Scientist: A tryptophan on a strand of the target sits in the middle of the site this binder covers. What surrounds it?

Target, a dienelactone hydrolase domain-containing protein from Actinomycetes: MVEHRLQGPDSYPTAFDDVASAVETLRSDPRVDGDRIALWYFSGGGRFAADYLRAVPEWLKVIALTYPAVTPFPGWPDDPRFRPAEAVGGAGDLPIVLTRVGRENPLIAEGVTAFVTAAEKANLTVIDVPNGRHGFDNQNDSDESREAITTALRTVLSELS

Starting binder, 63 residues: MWLRFFFEMLVEEVRKRRARRRDRDDDDDREYYIVMINDSPIYIFSYSLKNPDDIEIRVIKLS

Computed backbone of the complex, before any changes:
């Protein structure tokens, strides 16, 4: 497998542009309702949410974040695009659904705590999976996992209706 | 696909919503999109509330 994984900060500048370009290409498709888009971020992808949280486009109806990395790790450069927690205060009424696992990487867990704290005035819903690990939606088929995924899915789909 | 469990549940929820939709007439041919962003790749999930079971997942690799 040669699929690129984002392991450090050097991969992100190009990836930020690629995510934005993919979204704009999708919105330009005449078959797409370009005014009703959901963005759903997983793991290290959570950092890509910062720009959209900071300046919410009118076409964006909901952001979902699942076990997201939402802060830089120690030693990463000072770049606001790595800091969704600093951006979430600008999100206004945009619905945000964050799924938080209890058996998480400590650096990711610390970042999620900071994000949730910074989102005090935002429209944030937190779904806790206390026995879930990072990646639970692929590897932990349990009633707890299914209920959390169902809740997140129903929320996202309702915001697109 | 490593998100297989999640996508199976997403498809099922979309199908349930399609079965219950009766009052939406202005969205006939439009498709709804969820852009799913992981470390890499980007997954784009699309569905239609009017078309038959036309559900698509696209994968875009980040540079």
């Amino acid at each position: 497998m040669v699929e690129h994984r984002l392991q450090g900060p050097d991969s992100y500048p190009t990836a930020f542009d690629d995510v934005a370009s993919a979204v704009e290409t999708l919105r330009s498709d005449p078959r797409v309702d370009g005014d009703r888009i959901a963005l759903w971020y997983f793991s290290g992808g959570g950092r890509f949410a910062a720009d959209y949280l900071r300046a919410v486009p009118e076409w964006l109806k909901v952001i979902a974040l699942t076990y997201p990395a939402v802060t830089p790790f120690p030693g990463w450069p000072d770049d606001p695009r790595f800091r969704p927690a600093e951006a979430v205060g600008g999100a206004g009424d945009l619905p945000i659904v964050l799924t938080r696992v209890g058996r998480e990487n400590p650096l990711i867990a610390e970042g999620v705590t900071a994000f949730v704290t910074a989102a005090e005035k935002a429209n944030l819903t937190v779904i806790d999976v206390p026995n879930g690990r990072h990646g639970f939606d692929n590897q932990n088929d349990s009633d707890e996992s299914r209920e959390a995924i169902t809740t997140a899915l129903r929320t996202v789909l309702s915001e697109l209706s | 696909m490593w998100l297989r469990f999640f996508f199976e549940m997403l498809v099922e929820e979309v199908r349930k919503r399609r079965a219950r939709r009766r009052d939406r007439d202005d969205d006939d041919d439009r498709e709804y999109y969820i852009v799913m962003i992981n470390d890499s790749p980007i997954y784009i999930f699309s569905y239609s509330l009017k078309n038959p079971d036309d559900i698509e997942i696209r994968v875009i690799k980040l540079s």

Colleague: That is the target's W40, on the strand from I37 to F42. The binder's first strand pairs with this strand, backbone to backbone, while its helix brings F6 against W40 and F42. Nearby are greasy target residues such as L153, L157 and L160, and charged ones such as R31, D33 and R36. The structures are computed, and so is every verdict on binding, which rests on how a structure prediction model rates the interface; nothing here is measured.

Scientist: Trial 1 is Y32R+N38G. What do the old residues do?

Colleague: Y32, on the first strand, only grazes the target's R36 and L160. N38, in the loop after it, rests on F42. The pair scores far above the parent and becomes the new parent. R32 forms a salt bridge with the target's D33 and hydrogen-bonds to the backbone of L160, while G38 keeps only marginal contact. The opposite charges probably help, though R36 is close by and the two edits aren't separated.

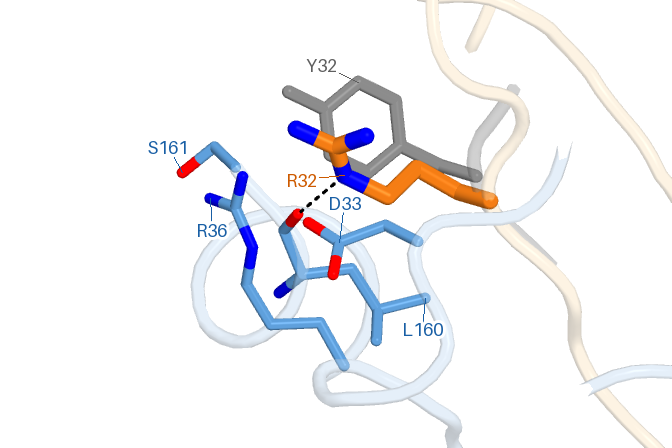
Close-up of Y32R, with the old side chain in gray, the new one in orange, and the target's D33, R36, L160 and S161 in blue. In every panel, a dashed line is a polar contact in that particular model; the discussion ignores those that don't recur across predictions.

Scientist: Trial 2 changes the neighbor, Y33E.

Colleague: Y33 lies against the target's L26 and V32, and its backbone pairs with A38. Y33E is predicted to boost binding, and it is carried forward. E33 keeps those contacts, reaches I37, and adds backbone pairing with R36. That is a modest change, so the contacts only partly explain the gain.

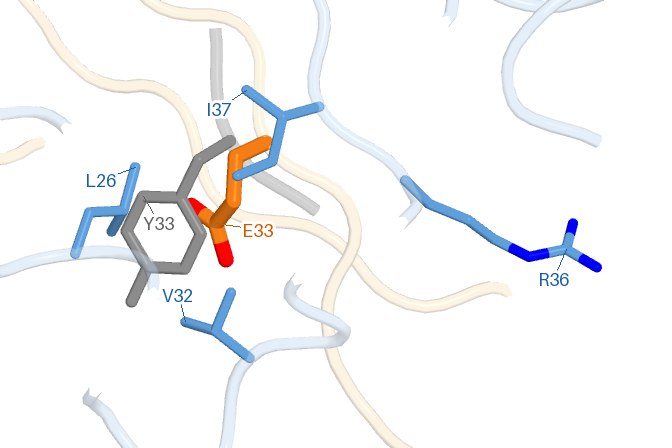
Close-up of Y33E, with the target's L26, V32, R36 and I37.

Scientist: Trial 3 is S40E, in the loop between the first two strands. Does S40 touch anything?

Colleague: Nothing steadily. The edit is predicted to be very harmful, so the parent stays. Yet E40 gains a salt bridge with the target's R5. Meanwhile the binder's D39 moves against E3, and Y47 loses L160. Two acids side by side may cost something, but the contacts don't account for so large a drop.

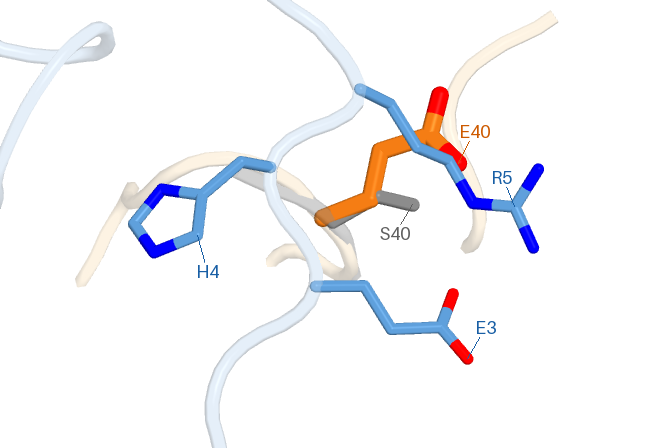
Close-up of S40E, with the target's E3, H4 and R5.

Scientist: Trial 4 combines R30Q+E31Q+I37F+E56D.

Colleague: R30 has a salt bridge with the target's D33, and E56 has one with R31. E31 pairs through its backbone with R31 and D33. I37 sits among V19, Y41 and F48. Together the edits score below the parent, which is kept. Both salt bridges vanish, while Q31 keeps its pairing and F37 adds L39. Losing the charge pairs is a likely cause, but no single edit can be blamed.

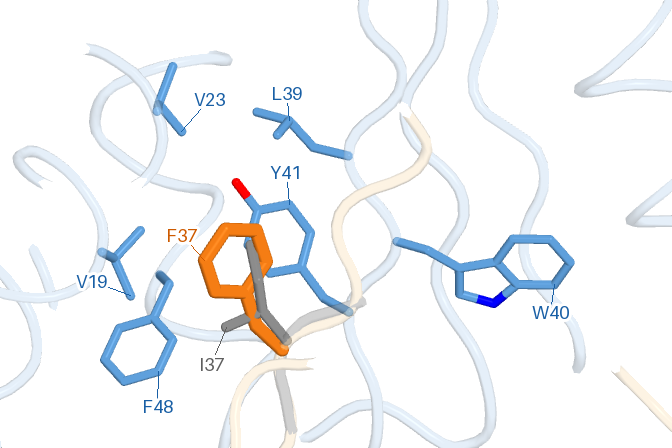
Close-up of I37F, with the target's V19, V23, L39, W40, Y41 and F48.

Scientist: Trial 5 is W2P+E31L+M36I+I57L. What is at stake?

Colleague: W2 covers the target's F42, F136 and D137. E31 offers only backbone pairing, M36 lies on W40 and F42, and I57 touches nothing. The set is predicted to be beneficial and becomes the parent. P2 gives up nearly all of W2's contact, and I36 keeps F42 but not W40. L31 keeps its pairing and now covers R31 and V32, and L3 reaches F42. The added greasy contact may outweigh the losses, though the credit is shared.

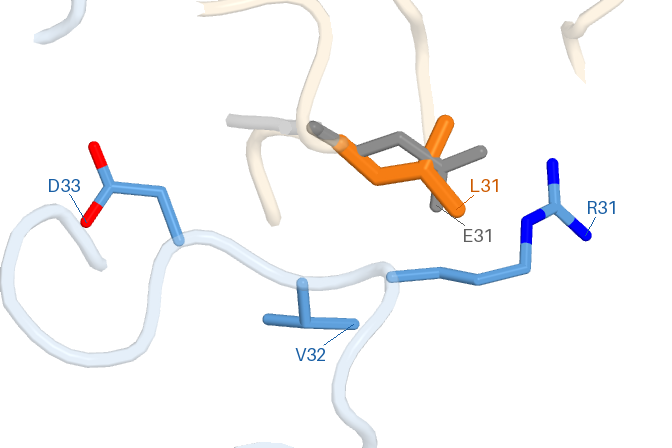
Close-up of E31L, with the target's R31, V32 and D33.

Scientist: Trial 6 is F5M, on the helix.

Colleague: F5 touches the target's D137, D141, R146 and I149. The edit is predicted to be neutral, and the parent stays. M5 retains only D137 and D141, so the ring's extra contacts seem to matter little.

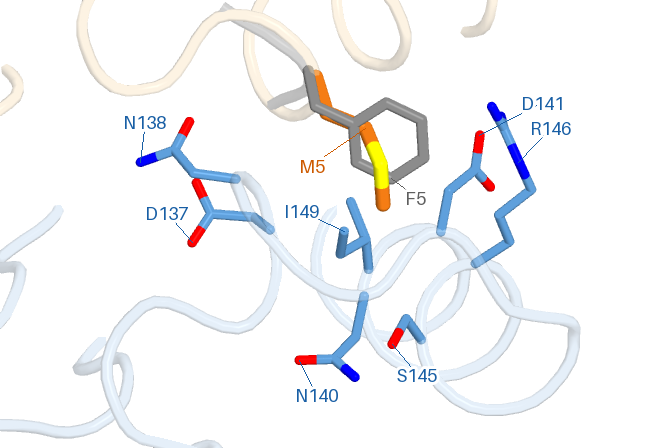
Close-up of F5M, with the target's D137, N138, N140, D141, S145, R146 and I149.

Scientist: Trial 7 brings back S40E, now on a different parent.

Colleague: S40 still has no steady contact. This time the edit is predicted to be harmless, with no real change, and it isn't carried forward. E40 just brushes the target's Q7, without the earlier salt bridge to R5. The effect of this edit evidently depends on the rest of the design.

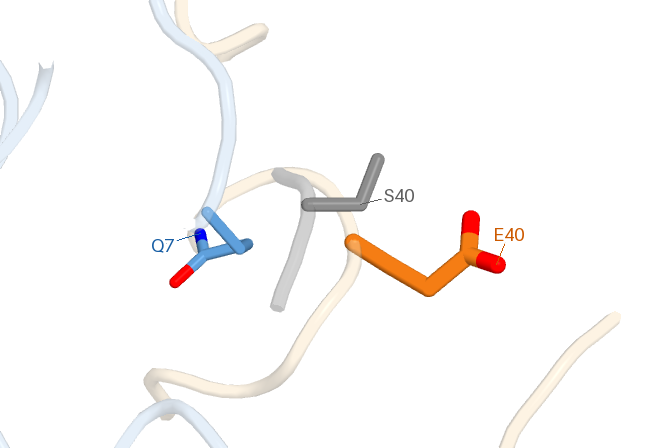
Close-up of S40E on the later parent, with the target's Q7.

Scientist: And trial 8, M1G, at the very start of the chain?

Colleague: M1 touches nothing on the target. M1G scores level with the parent, which stays. G1 touches nothing either, which fits.

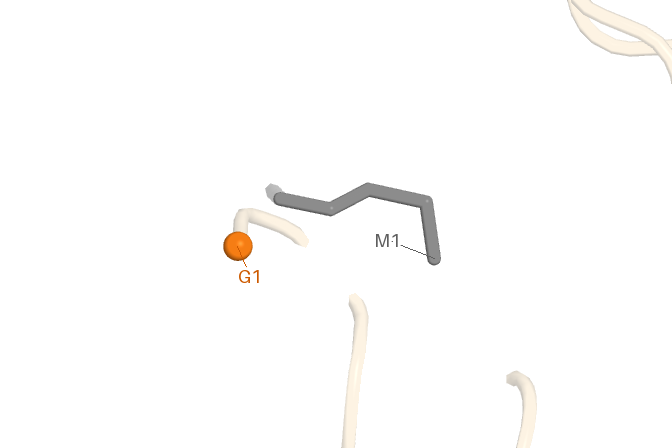
Close-up of M1G, with no target residue close enough to be drawn.

Scientist: Trial 9 is L3K+V14S+D28E+E33V.

Colleague: L3 meets the target's F42, and V14 meets L157. D28 sits near D33, like charge by like charge. E33 covers L26, V32 and I37. Overall the set is predicted to be neutral, and the parent is kept. K3 holds F42 and adds a hydrogen bond from its backbone to N138. S14 nearly loses L157, E28 moves clear of D33, and V33 keeps L26, V32 and its pairing with A38. Small gains and losses may cancel.

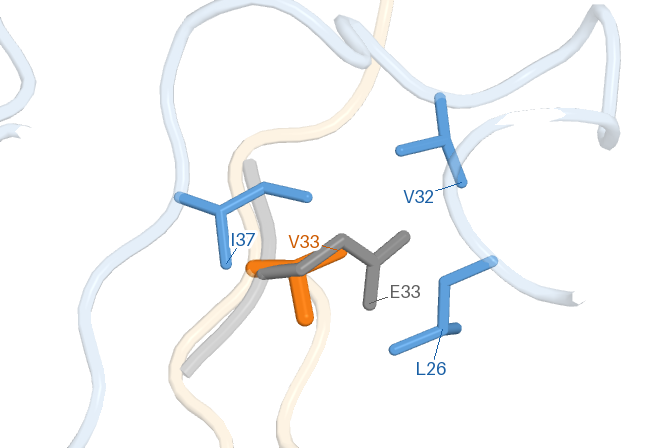
Close-up of E33V, with the target's L26, V32 and I37.

Scientist: Trial 10 is F5M+R17V+S40D.

Colleague: F5 has the contacts described before, R17 lies along the target's L157 and S158, and S40 is free. The trio scores above the parent and replaces it. M5 now meets only D141, V17 keeps L157, and D40 touches nothing. E33 also pairs with R36 again. F5M alone was neutral, so the gain probably needs the other edits; a greasy valine suits L157, but that isn't isolated.

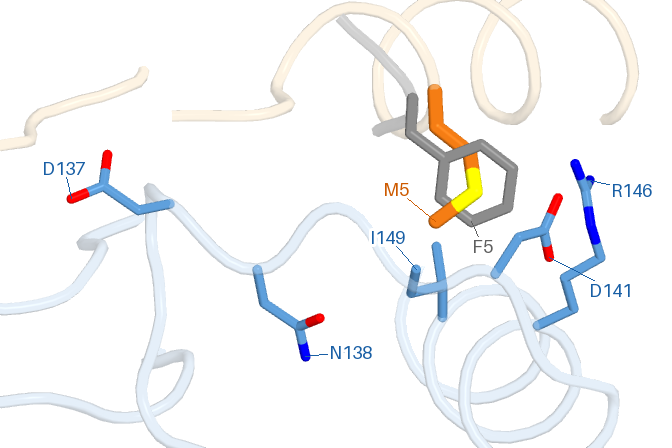
Close-up of F5M, with the target's D137, N138, D141, R146 and I149.

Scientist: Trial 11 is L10M+V17H+E33W+L49Q.

Colleague: L10 touches the target's L153 and L157, V17 touches L157, and L49 touches S161. E33 pairs with R36 and A38. The combination is predicted to diminish binding, so the parent stays. M10 trades L157 for W40, H17 gains a hydrogen bond to S161, Q49 almost lets go, and W33 loses the pairing with R36. More polar side chains beside L157 and S161 may be part of the cost.

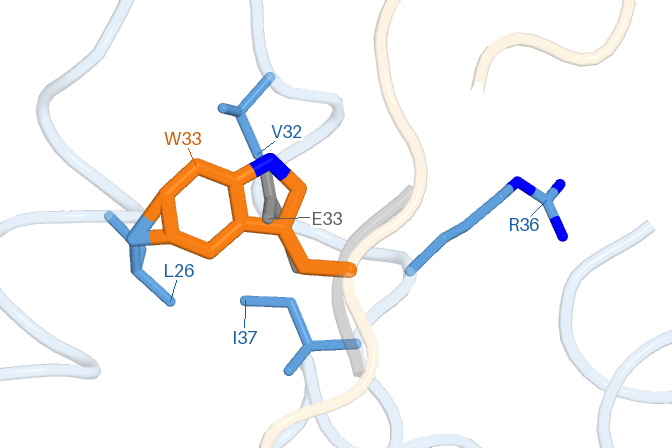
Close-up of E33W, with the target's L26, V32, R36 and I37.

Scientist: Trial 12 is L31E+I42M+L49K+S63A.

Colleague: L31 covers the target's R31 and V32, I42 covers D18 and V19, and L49 rests on S161. S63 hydrogen-bonds to D18 through both backbone and side chain. The set scores far below the parent, which is kept. E31 loses that cover, M42 shifts to V19 and A22, and A63 keeps only the backbone bond. K49 does gain a salt bridge with D33. Lost greasy contact at position 31 is a plausible contributor.

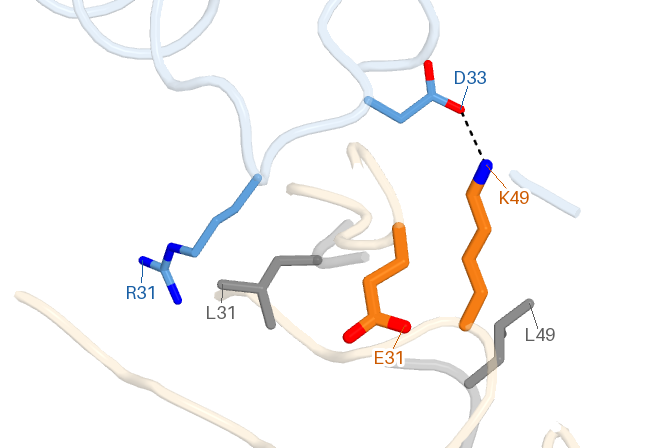
Close-up of L31E and L49K, the old binder laid onto the new pose, with the target's R31 and D33.

Scientist: Trial 13 is F6Y+R32Q+Y47F+L62R.

Colleague: F6 holds the target's W40, F42 and L153. R32 has its salt bridge with D33, Y47 sits on L157 and L160, and L62 on D18. These edits are predicted to be deleterious, and the parent stays. Y6 keeps W40 and F42 and hydrogen-bonds to D137, F47 changes nothing, and R62 bridges to D18 but crowds R5. Q32 loses its salt bridge, a likely cost given its missing charge.

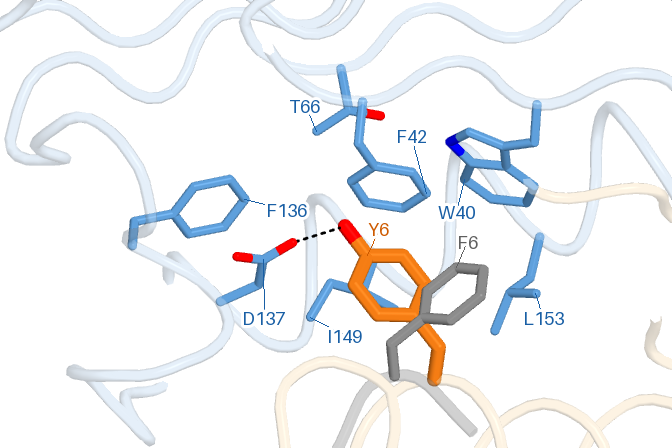
Close-up of F6Y, with the target's W40, F42, T66, F136, D137, I149 and L153.

Scientist: Trial 14 is M5R+D39E+R58E.

Colleague: M5 touches the target's D141, D39 skims G44, G45 and R47, and R58 skims L26. No real change is predicted, and the parent stays. R5 hydrogen-bonds to S145 and to the backbone of D137, but sits near R146. That like charge may offset the new bonds.

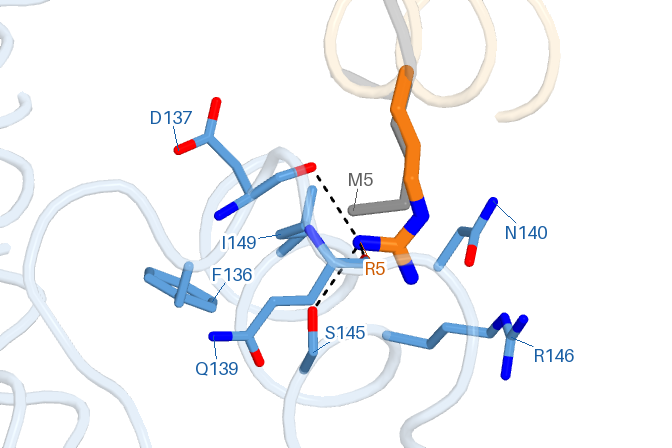
Close-up of M5R, with the target's F136, D137, Q139, N140, S145, R146 and I149.

Scientist: Trial 15 is F6I+R30T+L49F.

Colleague: F6 and L49 are as before, and R30 bridges to the target's D33. The trio scores below the parent, which is kept. I6 drops W40 and L153 for D137 and I149, T30 loses the salt bridge, and F49 adds L160. The missing ring and missing charge are both plausible causes.

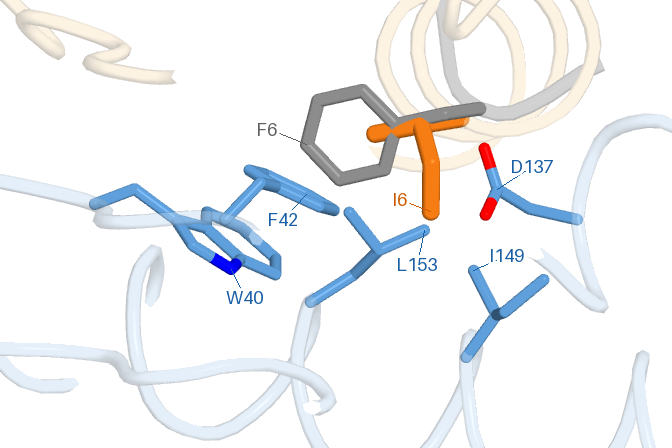
Close-up of F6I, with the target's W40, F42, D137, I149 and L153.

Scientist: Trial 16 is P2M+L10N+V35I+I37R.

Colleague: P2 hardly meets the target's N138, and L10 covers L153 and L157. V35 lies on L39, and I37 on V19, L39 and Y41. The set is predicted to be strongly deleterious, and the parent stays. M2 and I35 gain contacts, and R37 hydrogen-bonds to the backbone of A15, but N10 loses L157. A charge among greasy residues at position 37 is a likely problem.

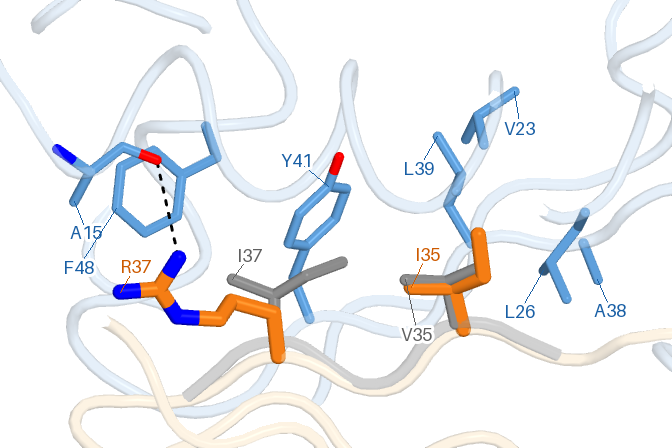
Close-up of I37R and V35I, with the target's A15, V23, L26, A38, L39, Y41 and F48.

Scientist: Trial 17 is F6Y+E13F+L31R+L49Q.

Colleague: E13 has a salt bridge with the target's R154; the other three are as before. Binding is predicted to be weaker, so the parent stays. Y6 keeps W40 and F42 but loses L153, F13 swaps its salt bridge for T150 and L157, and Q49 loosens. The binder's R31 now faces the target's R31, and that like charge may hurt.

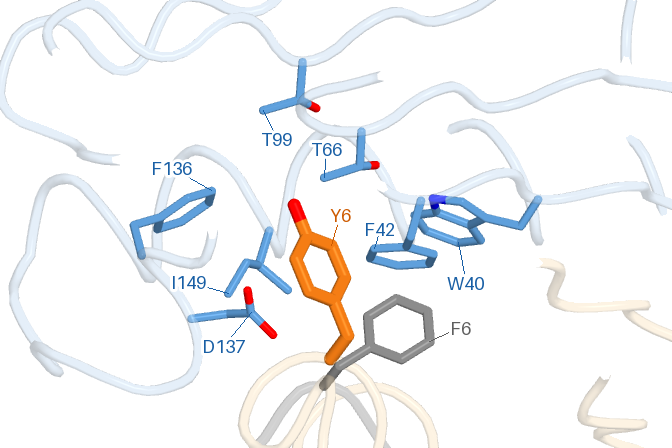
Close-up of F6Y, with the target's W40, F42, T66, T99, F136, D137 and I149.

Scientist: Trial 18 is S63N, at the chain's end.

Colleague: S63 makes those two hydrogen bonds to the target's D18. The edit is predicted to be harmless, no better and no worse, and the parent stays. N63 only grazes D18, so the lost bonds seem to count for little.

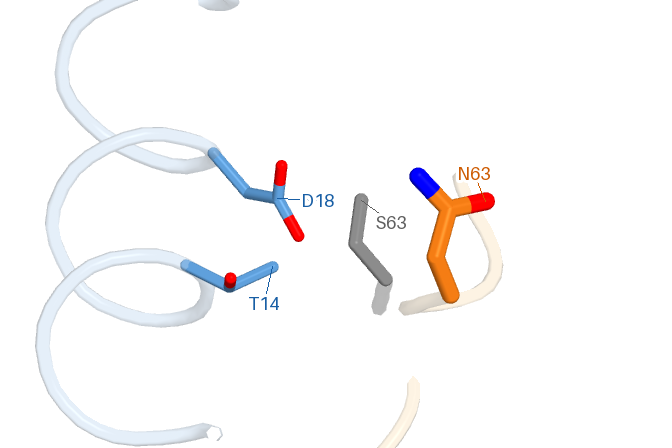
Close-up of S63N, with the target's T14 and D18.

Scientist: So which design ends up best?

Colleague: The parent set by trial 10, which scores far above the start.

Final binder: MPLRMFFEMLVEEVRKVRARRRDRDDDDDRLREIVIIGDDPIYIFSYSLKNPDDIELRVIKLS

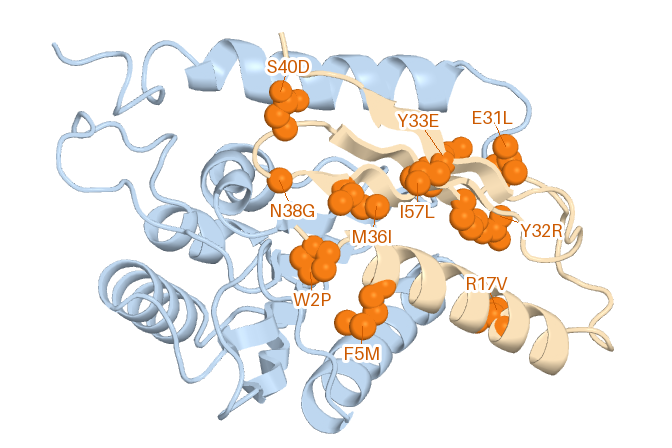
The whole final complex, with the target in pale blue, the binder in pale orange, and side chains that differ from the start as orange spheres.

Scientist: What does this target want from a binder?

Colleague: The predictions favor a strand, binder residues 33 to 37, paired with the target's I37 to F42. Position 37 should stay greasy, since the set with arginine there fell far. On the helix, they favor an aromatic at 6 for W40 and F42, and greasy side chains at 10, 14 and 17 for L153 and L157, though serine at 14 was tolerated within a neutral set.

Scientist: And the charged edge?

Colleague: Arginine at 30 and 32 suits D33, and every set that removed one scored lower. E13 answers R154. Leucine at 31 looks better than a charged residue beside the target's R31. At 33, glutamate beat tyrosine on its own, while valine passed in a neutral set.

Scientist: Where is there freedom, and what should be avoided?

Colleague: Positions 1, 5 and 63 tolerate change, while 40 depends on its surroundings. Avoid charges in the greasy core, like charges face to face, and trusting a new salt bridge to guarantee a gain. Most edits came in groups, so these remain leanings, and whether any design truly binds is unknown.